User: How can a binder cover a greasy patch on small helices when acidic side chains and exposed backbone sit right beside it? My target is a putative host cell surface-exposed lipoprotein with an Ltp-like HTH region, from the Terrabacteria group; the sequence may be just one domain. The binder is a nanobody.

Target: MSAFSREGLIEQLEYEGFSAADATFAVDSITVDWNVQAAKSAQDYLEMSGFSRSGLIEQLVYEGFTPAQAEYGVAAAGL

Starting nanobody: EVQLVESGGGLVQAGGSLRLSCVASGINIRNYVMAWYRQPPGNERDWVATIVLDLTKYADSVKGRFTVSRDNAKNTLYLQMNSLEPEDTATYYCWDQLSDIWGQGTLVTVSS

Structure prediction before any mutation:
Amino acid sequence: MSAFSREGLIEQLEYEGFSAADATFAVDSITVDWNVQAAKSAQDYLEMSGFSRSGLIEQLVYEGFTPAQAEYGVAAAGL
Amino acid sequence: EVQLVESGGGLVQAGGSLRLSCVASGINIRNYVMAWYRQPPGNERDWVATIVLDLTKYADSVKGRFTVSRDNAKNTLYLQMNSLEPEDTATYYCWDQLSDIWGQGTLVTVSS
């Protein structure tokens, strides 16, 4: 998966060995357009399989995107 | 358009040092999660190091030998490689985690 939610990026940094505090601080200190990340995630899912609009929104929320980000991402991917 | 261009690879004897550069355009690297990966001949890409803000982490295999840094004025990421071993032979890539953009790579060959 090439796209990250806020929570997903924090988890990736923790996997690389950053403490929870450092990972959270770093992710909240850099500039990230989470709507763009949601759009990338939605597009990646659609390339792998079919989804309903509501199903894809739910998948993105499960991955840690906010509902607004998920709705934006799914719309940007064409649903 | 994000582009990453690696350079600085070459042939070096075991025990030697090299400094790799990754020049970025289309992003400000100080605001991104940047990483170095390497791909040994015939193998998968392996994580080497990550830098975000002033925080760094390294794979166990390179700790104490490799140092990642950046020059924000030149928008350039560096990998200083010391005490090189033949096992470090690989194509080295820089990577922007958020854009999922890779450079084209620079080959490092460490001879015994």

Model: It has to bury nonpolar surface without stranding polar groups. With each chain numbered sequentially, the nanobody's CDR2 residues V52, L53 and L55 cover a patch around target F18, F25 and A26. Binder T50 and Q97 hydrogen-bond to target E16, while L98 in CDR3 lies against target L9 and V32. All structures and outcomes here are a model's predictions, plausible but unverified by measurement. Each design builds on the best so far, the parent.

User: Will the target be bound less tightly after V52→F/L98→M?

Model: Yes, less tightly, the model predicts. The parent's V52 rests on target F18 and A26, and its L98 adds backbone hydrogen bonds to target Q37 and K40. This design cannot be placed reliably. Phenylalanine may crowd CDR2, but either replacement could be responsible, and neither is kept.

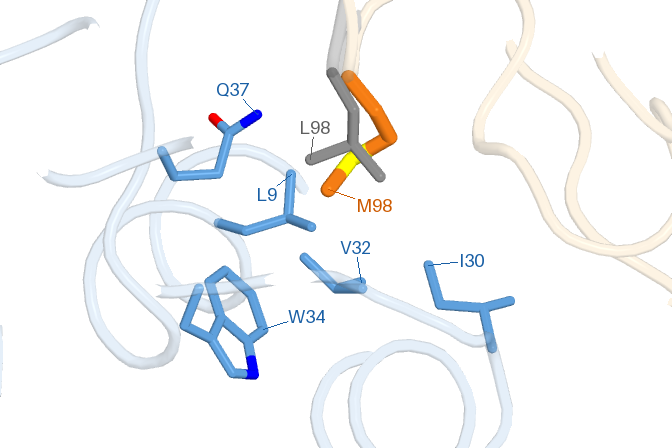
L98→M laid onto the parent's pose near target L9, V32 and Q37, with the old side chain gray, the new one orange and target residues blue. The close-ups each come from a single predicted structure, whose polar contacts are dashed; the description keeps to bonds found in a majority of the models.

User: Verdict on Q97→M/L98→I?

Model: Highly beneficial for predicted binding, and this becomes the parent. In CDR3, M97 gives up glutamine's hydrogen bond to target E16 and lightly brushes target F4, L9, Q12 and E16. I98 retains contact with target V32 and the backbone bond to Q37, while binder D100 gains contacts with target M1 and the S2 backbone. Nonpolar side chains of these shapes may suit this partly greasy surface, but the credit cannot be divided.

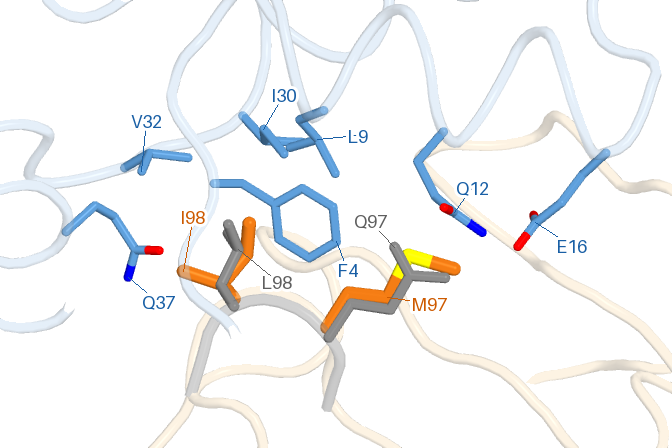
Q97→M/L98→I beside target F4, L9, E16, V32 and Q37.

User: Does K57→Y reduce how well the binder holds onto the target?

Model: Yes, the predicted hold is greatly reduced, so K57 stays. Both side chains lie against target G17 and F18 from CDR2. Tyrosine also reaches target E16, and binder W95 meets target F4. These added contacts don't explain the loss.

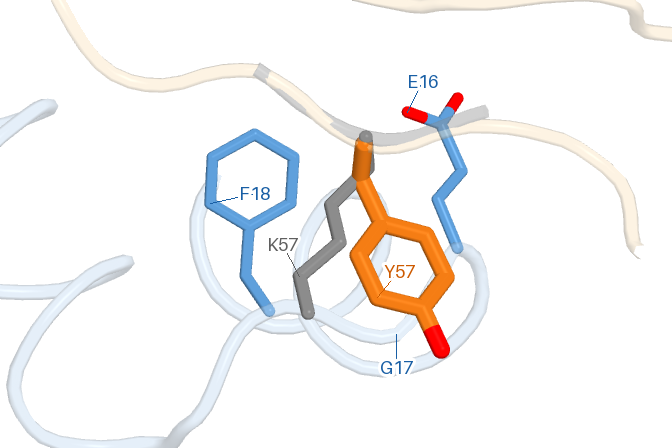
K57→Y beside target E16, G17 and F18.

User: I'm tempted to drop I98→F from the panel. Would that mean missing a better binder?

Model: No, drop it; predicted binding declines sharply. Binder I98 sits against target V32 and bonds through its backbone to target Q37, whereas phenylalanine yields no dependable binding arrangement. The ring is probably too bulky here.

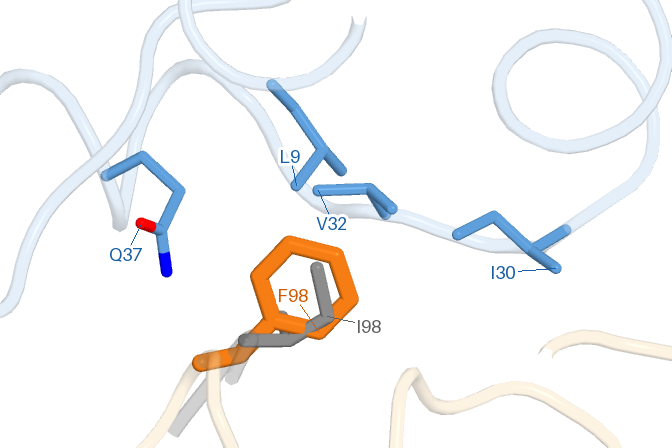
I98→F near target L9, I30, V32 and Q37.

User: Will the target be bound less tightly after V33→W?

Model: Yes, far less tightly in the prediction, so the parent stands. V33 in CDR1 only grazes target L9, L13 and I30, and with tryptophan the complex becomes uncertain. Light contact apparently need not mean room for a large ring.

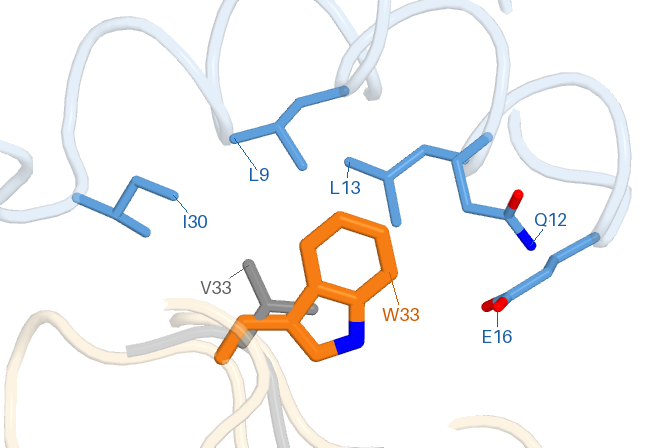
V33→W near target L9, L13 and I30.

User: Verdict on T50→R?

Model: Strongly detrimental to modelled binding, and it is discarded. T50 in CDR2 hydrogen-bonds to target E16 and touches F18. Arginine could in principle pair with that glutamate, yet no convincing complex emerges. A short hydroxyl-bearing side chain likely fits where a long cation cannot.

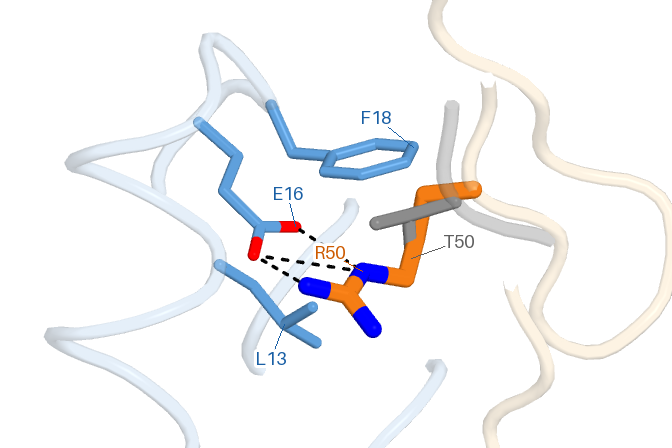
T50→R near target L13, E16 and F18.

User: Does L53→K/K57→Y reduce the binder's hold?

Model: Yes, the computed hold is much weaker, and neither is kept. Binder L53 covers target F25, A26, S29 and I30, and K57 meets target G17 and F18; the new contacts cannot be trusted. Charge on that largely nonpolar patch may be costly, but K57→Y already does badly alone, so lysine's share is unknown.

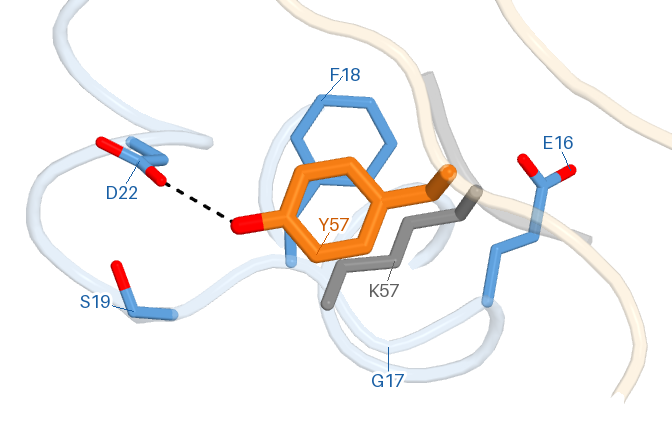
K57→Y, from the paired replacement, near target E16, G17, F18 and D22.

User: Would dropping K57→Q from the panel mean missing a better binder?

Model: Yes, keep it; it is predicted to bind better and becomes the parent. Q57 preserves lysine's contacts with target G17 and F18, reaches E16, and restores a hydrogen bond to the G17 backbone that the starting nanobody makes. Binder M97 also settles against target F4. A neutral, flexible amide seems well suited to this exposed backbone.

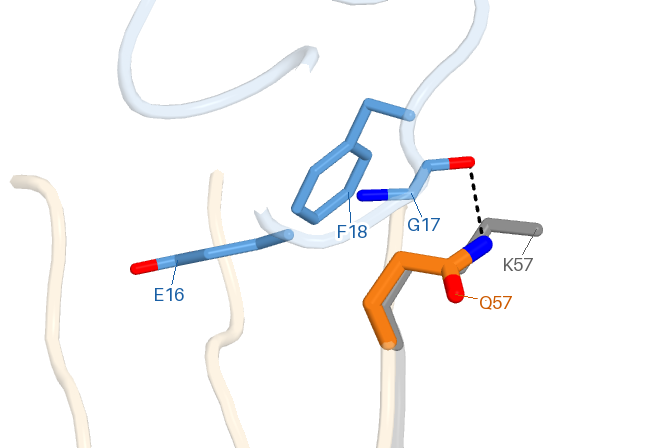
K57→Q beside target E16, G17 and F18.

User: Will the target be bound less tightly after D100→L?

Model: No, more tightly, by prediction, so it is carried forward. D100 in CDR3 touches only target S2, while leucine spreads across S2, A3 and F4. Trading a carboxylate for hydrocarbon plausibly suits this rather nonpolar stretch. The gain comes even though binder I98 loses contact with target L9 and its bond to Q37.

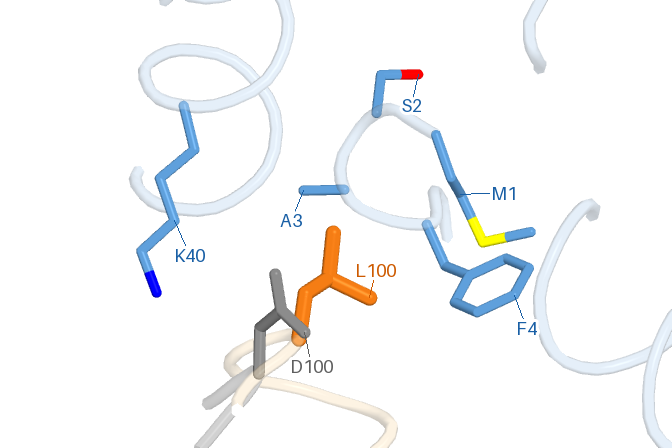
D100→L beside target M1, S2, A3 and F4.

User: Verdict on V52→Q/Q57→N/L100→F?

Model: Very detrimental to expected binding, leaving the parent unchanged. The old residues touch target F18 and A26, the G17 backbone, and S2 through F4, respectively; the new design has no reliable placement. Glutamine brings polarity to a greasy patch and asparagine shortens the reach to the backbone, but no single cause is isolated.

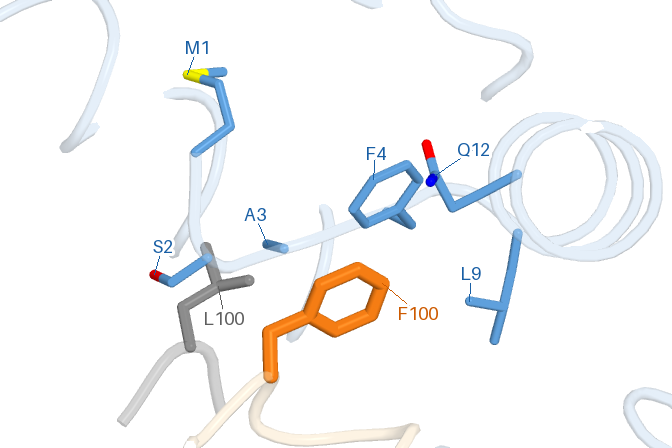
L100→F, from the triple replacement, near target M1, S2, A3 and F4.

User: Does N31→H reduce how well the nanobody holds on?

Model: No, the predicted hold is essentially unaffected, and N31 stays. In CDR1, asparagine skims target I30 and T31. H31 forms a backbone-to-backbone hydrogen bond with target T31, but binder L53 loses target I30, so the changes may cancel.

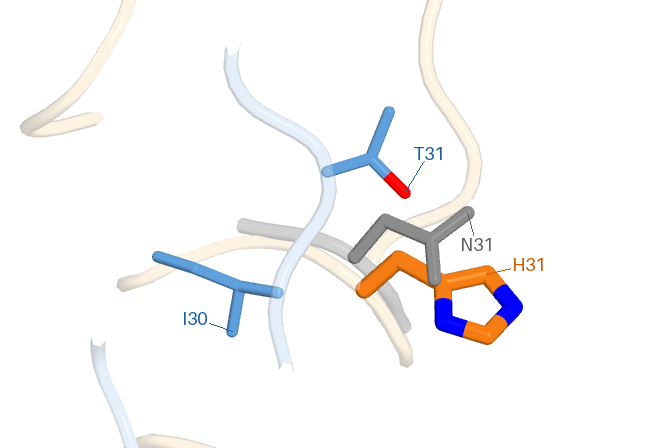
N31→H beside target I30 and T31.

User: I'm tempted to drop N31→L/Q57→R/M97→E. Would I miss a better binder?

Model: No, drop it; computed binding declines. L31 skims target I30 and T31 as asparagine does, and R57 keeps the bond to the target's G17 backbone. E97, however, replaces a lightly touching methionine with a negative charge near target E16. Repulsion is the likeliest cause, though the other replacements may contribute.

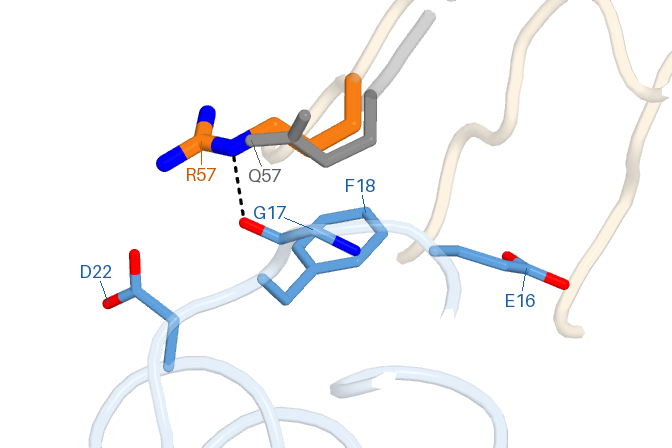
Q57→R near target E16, G17, F18 and D22.

User: Will the target be bound less tightly after T56→F?

Model: No, about equally tightly in the model, so T56 remains. Either side chain at this CDR2 position makes only glancing contact with target F18, suggesting that the ring buries little. Binder I98 regains its bond to target Q37 without evident benefit.

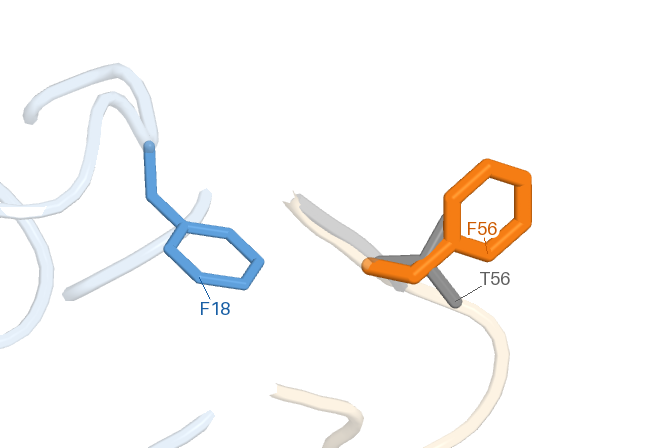
T56→F beside target F18.

User: Verdict on V33→K/Q57→N?

Model: Severely detrimental to predicted binding, and both are discarded. The parent's V33 lies near target L9, L13 and I30, and its Q57 bonds to the target's G17 backbone. The new design finds no trustworthy fit. Lysine among hydrocarbons, a shortened amide, or both could be responsible.

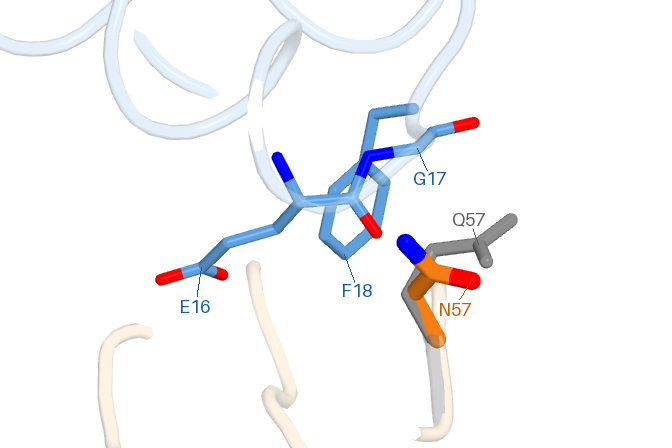
Q57→N laid onto the parent's pose near target E16, G17 and F18.

User: Does N28→D/I29→L/S99→T reduce the binder's hold?

Model: No, the predicted hold becomes firmer, and all three enter the parent. CDR1 positions 28 and 29 have no consistent target contact before or after, and CDR3 position 99 still only grazes target K40. Binder I98 recovers its backbone bond to target Q37, but that also happens with the neutral T56→F. The contacts don't explain the gain; an effect on loop shape is possible.

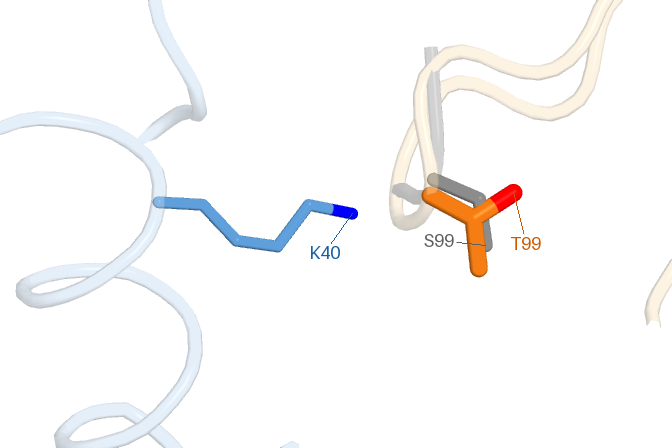
S99→T beside target K40.

User: If I drop V52→Y from the panel, do I miss a better binder?

Model: No, drop it; modelled binding falls steeply. Valine touches target F18 and A26, whereas tyrosine shifts to A26, S29 and I30. Its binder neighbour L53 loses target F25, A26 and S29. The ring appears to displace that leucine, and new CDR3 contacts with target F4, L9 and I30 don't compensate.

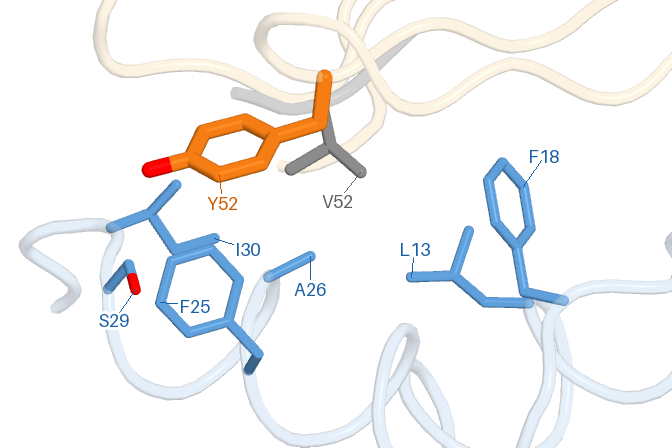
V52→Y among target F18, F25, A26, S29 and I30.

User: Will the target be bound less tightly after V52→G/L100→F?

Model: Yes, much less tightly, as computed, so the parent stands. Its V52 meets target F18 and A26, and its L100 now covers target M1, S2 and A3. The new design's placement is uncertain. Glycine removes the side chain and may loosen CDR2, though this pair alone cannot assign blame.

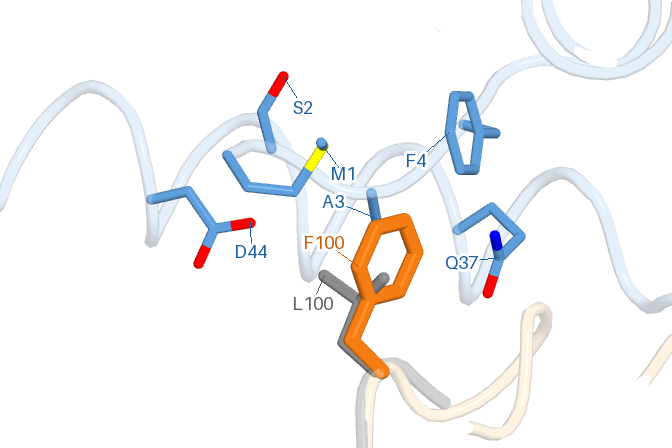
L100→F laid onto the parent's pose near target M1, S2, A3 and F4.

User: Verdict on L100→F alone?

Model: Neutral for predicted binding, so L100 stays. Phenylalanine keeps target M1, S2 and A3 and adds F4, while binder W95 moves from target M1 to F4. Since the ring is tolerated here, V52→G is the likely cause of the preceding loss.

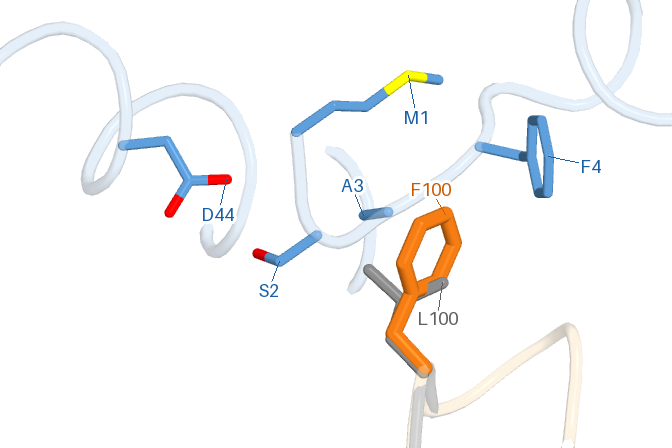
L100→F beside target M1, S2, A3 and F4.

User: Which design is best overall?

Model: The one carrying N28→D/I29→L/K57→Q/Q97→M/L98→I/S99→T/D100→L. It is predicted to bind far better than the start, with a confidently modelled interface.

Final nanobody: EVQLVESGGGLVQAGGSLRLSCVASGIDLRNYVMAWYRQPPGNERDWVATIVLDLTQYADSVKGRFTVSRDNAKNTLYLQMNSLEPEDTATYYCWDMITLIWGQGTLVTVSS

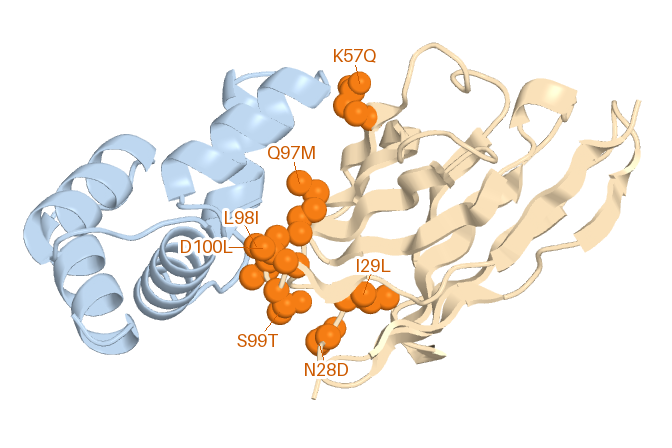
The whole final complex, with the target pale blue, the binder pale orange and side chains that differ from the start as orange spheres.

User: What does this target want from a binder?

Model: The predictions favor a closely fitted CDR2, with aliphatic V52, L53 and L55 over the patch around target F18, F25 and A26. Target E16 is met by binder T50's hydroxyl and framework W47. At binder position 57, glutamine bonds to the target's G17 backbone and outperforms lysine and tyrosine.

In CDR3, they favor M97 and I98 as a pair, near target F4 and Q37, and a nonpolar residue at 100, leucine or phenylalanine, alongside W95 at the target's N-terminus.

They argue against large rings at binder positions 33, 52, 57 and 98, and against arginine at 50. Less directly, combined replacements warn against glycine at 52 and a negative charge at 97, beside target E16. Fit appears to matter more than simply adding contacts.